# Side-chain swaps in a minibinder against a cupin domain protein

The target is a cupin type-2 domain-containing protein from Pseudomonadota.

Target sequence: MSISRNPRLRRAAATLATTLALFGAGAARAHDAAEETVTPVMRQAIPEAAGKSVLIATVAYKPGQASESHMHPGSIFAYVLEGHVVSQLEGSPAKTYGPGESWYEKPGDHHLVSRNASRTKPAKLLVFAIVGEGDPVKQPIPK

Starting minibinder sequence: MSLLERLVEMIEEAAEDPEGVSEELKDEFEDAAIIALDRAKASPGYDEEKYRQLFNRAQEILEEMRRQAQ

Here is the predicted structure of the unmutated complex.
Amino acid sequence: MSISRNPRLRRAAATLATTLALFGAGAARAHDAAEETVTPVMRQAIPEAAGKSVLIATVAYKPGQASESHMHPGSIFAYVLEGHVVSQLEGSPAKTYGPGESWYEKPGDHHLVSRNASRTKPAKLLVFAIVGEGDPVKQPIPK
Amino acid sequence: MSLLERLVEMIEEAAEDPEGVSEELKDEFEDAAIIALDRAKASPGYDEEKYRQLFNRAQEILEEMRRQAQ
């Protein structure tokens, strides 16, 4: 680690180390720019909504991973299983979600940011999606 | 002053010399901000709007330092 000769940066590094020690940070570091891993869990047609199915999947983010901005034709419910995810829908501020927290994306919402908040620790979402017959789960945002 | 507030100040000071801040230190700042946010969320009287703004500020500065290093 190259530490600046700036006394304020040396002081910041010392304070940061104390803070991390107090809260047990120290996981192995990895940075991976590859796309997130989506693992299907189930897909089930729902009889009360003709032509619709529920898709459940997990989305795993390695440290530093992000999704490209996107939109969904159907409703999306996201729940954080592990780690922390930064999520921003267009028109709303970005927010960081930790384990047990969730958000909703209505059909057609532009999902501008979806990324692991950490460059050192993994994150994972459980995603519940309403998908229509012949529709993709997600698609690029029109320009 | 809360932990996240102190951390934002430290990150702002570090950004005065971004070339003197290693990638490892930027990662450590980021992880500390996450821990501080979790601590704030667990505290009585948690002010979501305040801590969202503080965390987003920390992230913005760190991202800018990373861009400048490229």

All structures and binding outcomes here are predictions from modelled interfaces, not measurements.

## 1. R39Q+K41R

Which is predicted to bind more tightly, the R39Q+K41R variant or the starting design?

Result: The starting design, by far, so it remains the working design. On binder helix 2, R39 rests against target F23, while K41 hydrogen-bonds to the backbone of target T96 and forms a salt bridge with target E101. The variant cannot be placed reliably on the target, and either swap could be responsible.

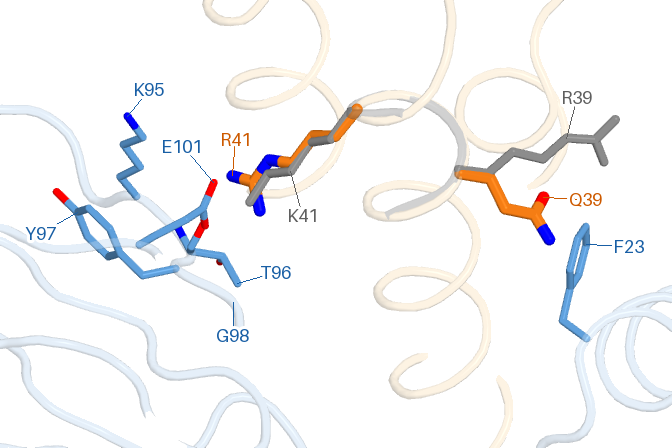
R39Q+K41R is overlaid on the earlier pose, with old side chains gray, new ones orange and target residues, including F23, T96 and E101, blue. Throughout, dashed lines are the polar contacts of just the one model drawn; the text follows the consensus of the predictions, so the two can differ.

## 2. A32Y

Does A32Y leave the binder's predicted affinity intact?

Result: Yes, it is about the same. A32 on binder helix 2 only grazes target L16 and L20, whereas tyrosine lies against target L16 and T19. Meanwhile, binder M10, E16 and V21 lose contacts with target T15, R8 and L9, respectively. These losses may cancel the gain, and the working design keeps alanine.

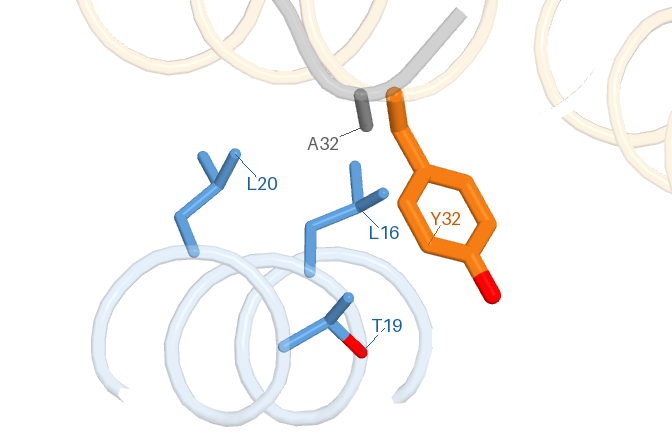
A32Y is shown beside target L16, T19 and L20.

## 3. R66Q

Where does the R66Q variant stand relative to the working design in predicted binding?

Result: Ahead, and R66Q is carried forward. R66 on binder helix 3 puts a positive charge close to target R119. Glutamine keeps the contact without the charge, which probably relieves repulsion. Elsewhere, binder E30 settles against target S118 and R119, and binder Q59 gains a hydrogen bond to the backbone of target A117, though binder D31 loses one to target S118.

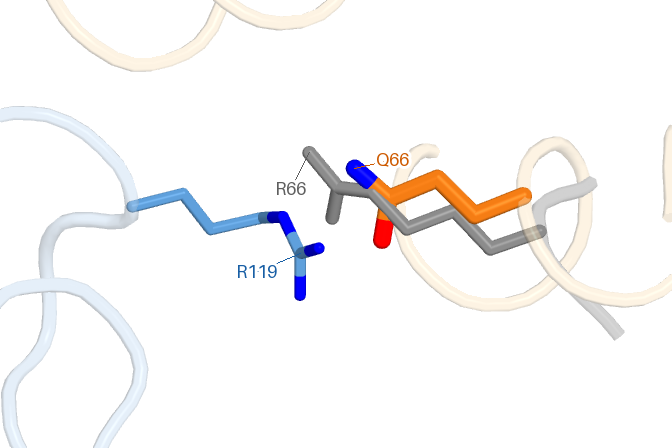
R66Q is shown beside target R119.

## 4. E28D

Compare the E28D variant with the working design: which is expected to bind more tightly?

Result: Neither; they look equivalent, and E28 stays. Both acidic side chains reach from binder helix 2 to target L16 and L20. The shorter aspartate also pairs with target R29, while binder G20 and L25 pick up contacts with target S4 and L9. The contacts do not explain why these additions bring no advantage.

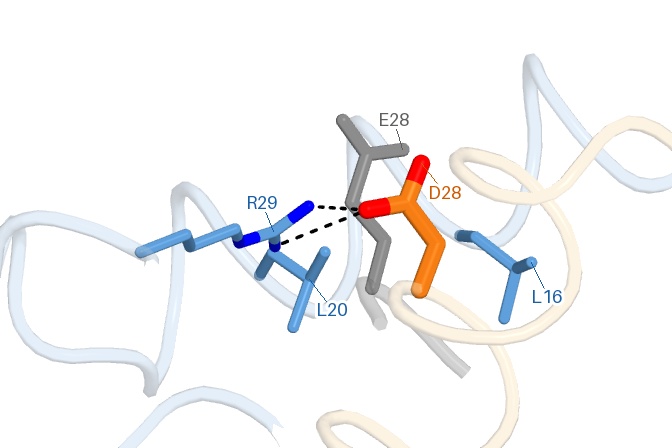
E28D is shown with target L16, L20 and R29.

## 5. K41R+Q59D

Is predicted affinity preserved after K41R+Q59D?

Result: No, it drops sharply, and the variant has no dependable pose. In the working design, K41 engages target T96 and E101, and Q59 on binder helix 3 hydrogen-bonds to target R115 and the backbone of target A117. Arginine keeps lysine's charge but has a broader tip, while aspartate is shorter than glutamine and lacks its hydrogen-bond donor. Either change could spoil the fit, and neither is kept.

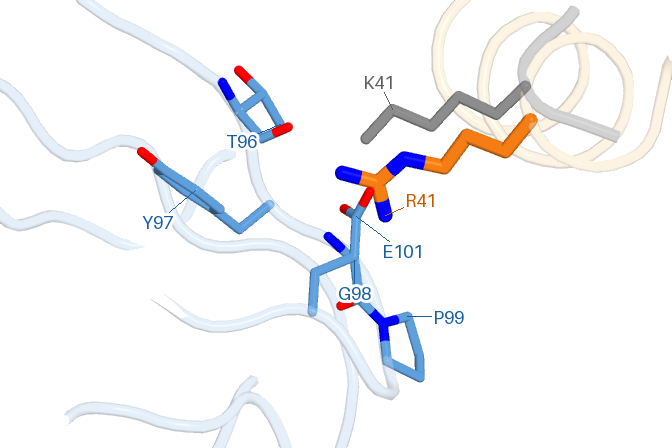
K41R is overlaid on the earlier pose near target T96, Y97 and E101.

## 6. I34T+K41L

How does the I34T+K41L variant rank against the working design in modelled binding?

Result: Far behind, so both swaps are dropped. I34 on binder helix 2 sits against target H84 and S118, but the smaller, more polar threonine finds no lasting partner. Leucine cannot reproduce the polar bonds of binder K41, and it touches target I3 in a different binding pose. Both swaps plausibly remove an anchor, but their effects cannot be separated.

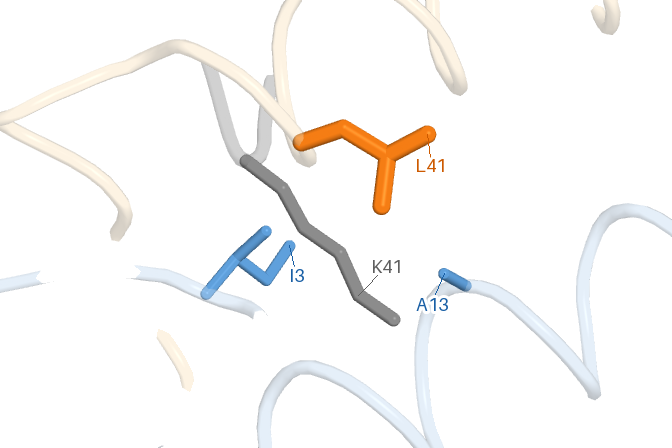
K41L is shown with target I3 and A13, with the old binder overlaid on the new pose.

## 7. K41Q+Q66R

Which is predicted to hold the target more tightly, the K41Q+Q66R variant or the working design?

Result: The working design, by a wide margin, and it stays unchanged. The variant yields no trustworthy pose. Neutral glutamine cannot replace the salt bridge from binder K41 to target E101, and Q66R restores a positive charge at the position facing target R119. The starting design docked with R66 present, which casts suspicion on K41Q without isolating it.

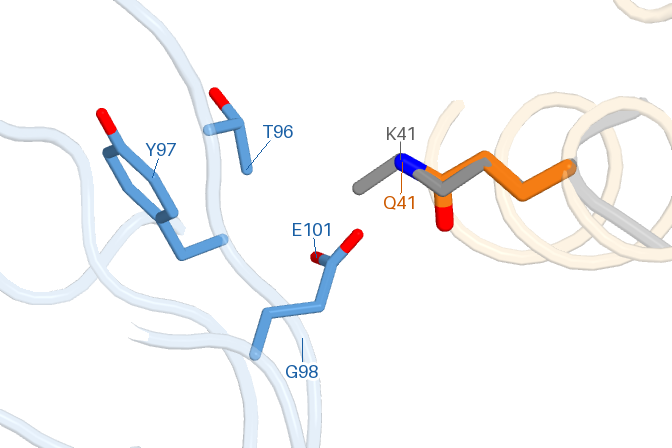
K41Q is overlaid on the earlier pose near target T96, G98 and E101.

## 8. A14I

Does A14I leave computed affinity intact?

Result: No, it falls steeply, and alanine is retained. A14 on binder helix 1 makes only glancing contact with target L9, and with isoleucine the binder has no reliable placement. The bulkier, branched side chain may crowd the target helix or the binder's own core, but so light a contact does not explain the size of the loss.

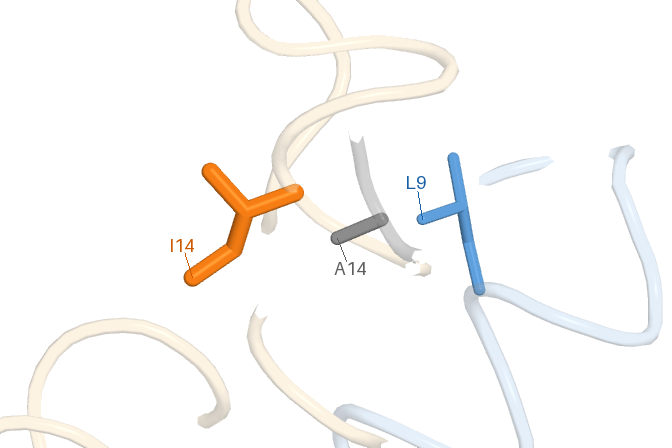
A14I is overlaid on the earlier pose beside target L9.

## 9. R39M+R52Q

Where does the R39M+R52Q variant fall relative to the working design in predicted binding?

Result: Ahead, and both swaps join R66Q. R52 on binder helix 3 lies against target P93 and K95. Glutamine keeps the K95 contact and adds a hydrogen bond to the backbone of target T96, while binder N56 gains packing against target A94. Binder M39 does not steadily hold the contact that R39 had with target F23. The new bond and the removal of a positive charge beside a lysine could explain the gain, but this pair alone cannot assign the credit.

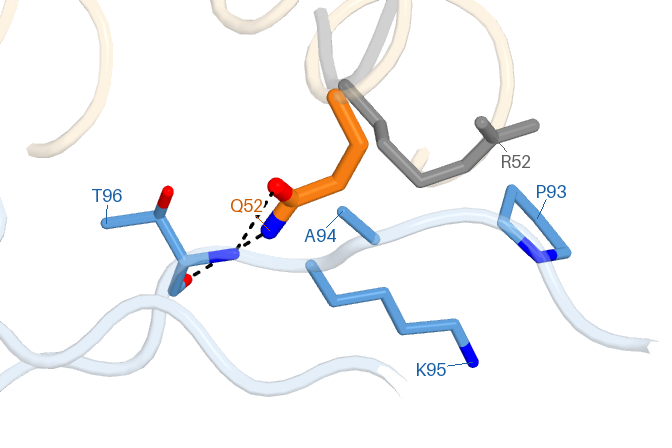
R52Q is shown with target P93, A94, K95 and T96.

## 10. D31T

Compare the D31T variant with the working design: which has the tighter predicted binding?

Result: The working design, by far, so D31 stays. This aspartate on binder helix 2 grips a target loop through a hydrogen bond to T120 and a salt bridge with K121. Threonine has no charge to offer the lysine and is branched close to the backbone, which may be why the variant finds no convincing pose.

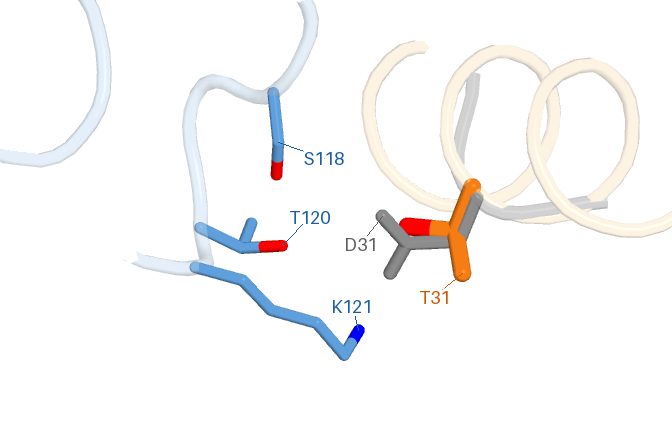
D31T is overlaid on the earlier pose near target S118, T120 and K121.

## 11. L37K

Does the binder keep its predicted affinity with L37K?

Result: No, it drops greatly, and the swap is discarded. L37 on binder helix 2 presses against T96 on a target strand, whereas the variant's placement is uncertain. Lysine puts a charge into a packing position, close to binder K41 and target K95, so both burial and repulsion may count against it.

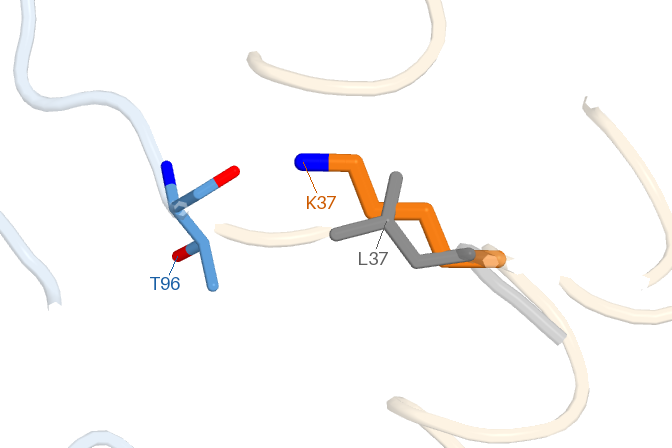
L37K is overlaid on the earlier pose beside target T96.

## 12. Q52A

Where does the Q52A variant stand against the working design in expected binding?

Result: Behind, so glutamine remains. Binder Q52 touches target K95 and hydrogen-bonds to the backbone of target T96. Alanine loses both interactions and merely brushes target A94, and a new contact between binder E23 and target R29 apparently does not compensate. The position seems to need reach and a polar tip as well as neutrality.

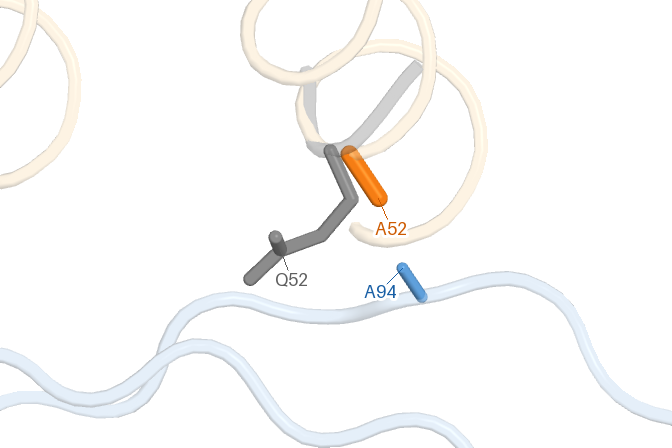
Q52A is shown beside target A94, with the old binder overlaid on the new pose.

## 13. D38A

Which is modelled to bind more tightly, the D38A variant or the working design?

Result: The working design, by a large margin, and it keeps D38. This aspartate on binder helix 2 rests against H84 in a target loop and hydrogen-bonds to it. Alanine's methyl group cannot make that bond, and the variant does not dock reliably, suggesting that the pairing helps position the helix.

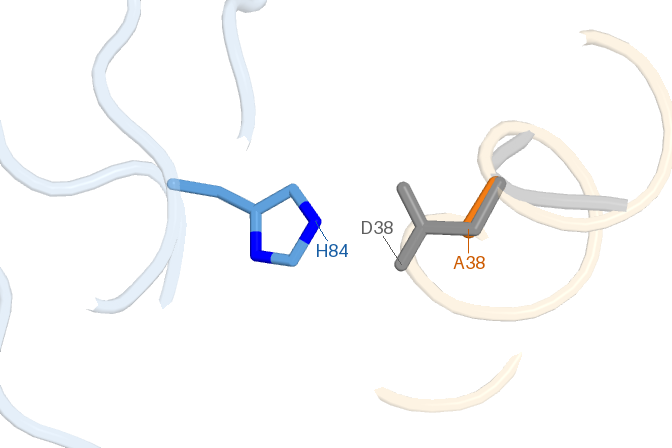
D38A is overlaid on the earlier pose beside target H84.

## 14. E30S

Does E30S leave predicted affinity unchanged?

Result: No, it actually increases, and E30S enters the working design. E30 on binder helix 2 contacts target S118 and hydrogen-bonds to the backbone of target R119. Serine gives up these interactions and simply sits against R119. Binder E23 now forms a salt bridge with that arginine, and binder F55 meets target A117. The smaller side chain may let the target loop settle more favorably.

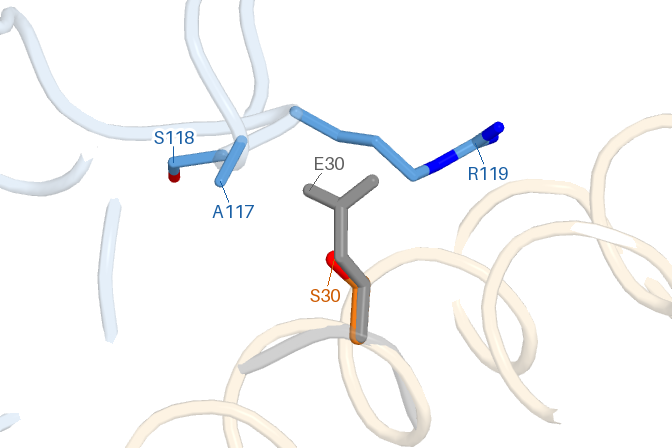
E30S is shown with target A117, S118 and R119, with the old binder overlaid on the new pose.

## 15. Q52R

How does the Q52R variant rank against the working design in predicted binding?

Result: Far behind, with no dependable pose, so Q52 is kept. Arginine replaces the amide that bonds to the backbone of target T96 and returns a positive charge to the position beside target K95. This supports a contribution from R52Q in variant 9. Earlier designs did dock with R52, however, so the severity probably depends on the binder now carrying M39, S30 or both.

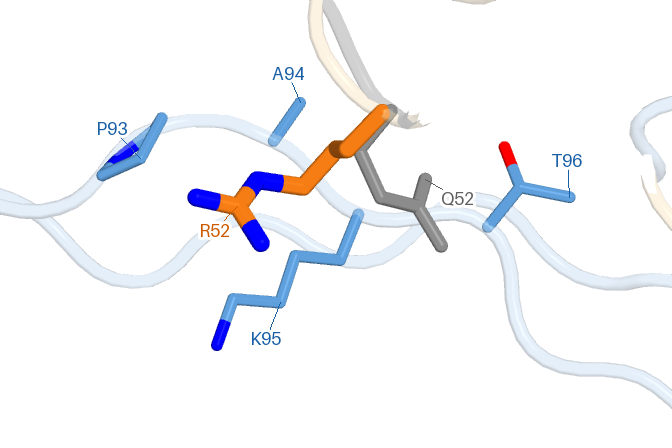
Q52R is overlaid on the earlier pose near target P93, A94, K95 and T96.

## 16. E24R+D31T

Compare the E24R+D31T variant with the working design: which is expected to bind more tightly?

Result: The working design, by far, and neither swap is adopted. E24 on binder helix 2 forms a salt bridge with target R29, which an arginine would be expected to repel. D31T again removes the carboxylate that engages target T120 and K121, and the variant cannot be placed with confidence. Because D31T alone was already very damaging, the effect of E24R remains unknown.

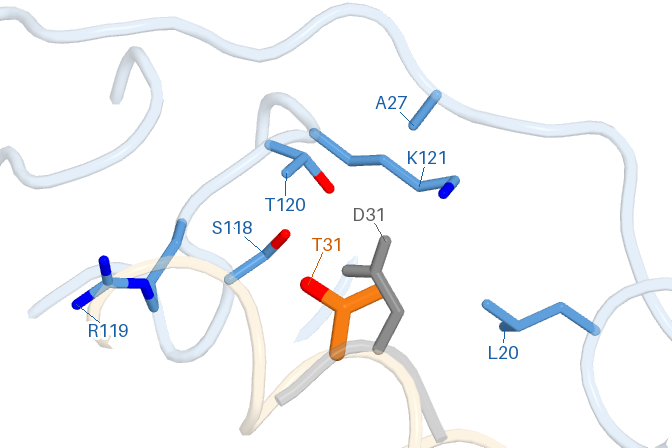
D31T is overlaid on the earlier pose near target S118, R119, T120 and K121.

## What this target wants from a binder

The best design carries E30S+R39M+R52Q+R66Q and is predicted to bind far better than the starting design, with a confidently modelled interface.

Final sequence: MSLLERLVEMIEEAAEDPEGVSEELKDEFSDAAIIALDMAKASPGYDEEKYQQLFNRAQEILEEMQRQAQ

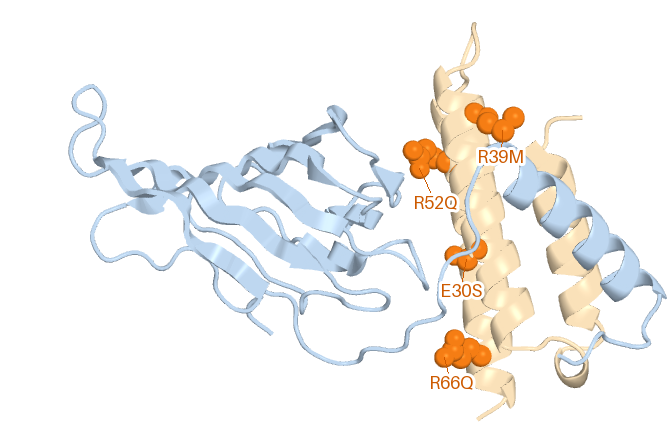
The whole final complex is shown with the target pale blue, the binder pale orange and the side chains that differ from the start as orange spheres.

The predictions favor a row of anchors along binder helix 2: aspartate at 31 for target T120 and K121, leucine at 37 for target T96, and aspartate at 38 for target H84. Single swaps support each of these. Binder K41, facing target T96 and E101, and binder I34, facing target H84 and S118, also look worth keeping, although they were changed only in paired swaps.

Near the target's positive side chains, the predictions favor neutral polar residues at three binder positions: glutamine at 52 beside target K95, and serine at 30 and glutamine at 66 beside target R119. Binder E23, D27 and E48 supply the salt bridges to those target residues. Along the target helix, binder M10, V21, L25, F29, I35 and M39 provide hydrophobic packing, though the benefit of M39 was never isolated. Tyrosine at binder position 32 and aspartate at 28 offer no predicted gain.

On the binder, the predictions argue against arginine at 52 or 66, lysine at 37, isoleucine at 14, threonine at 31, and trimming D38 or Q52 to alanine.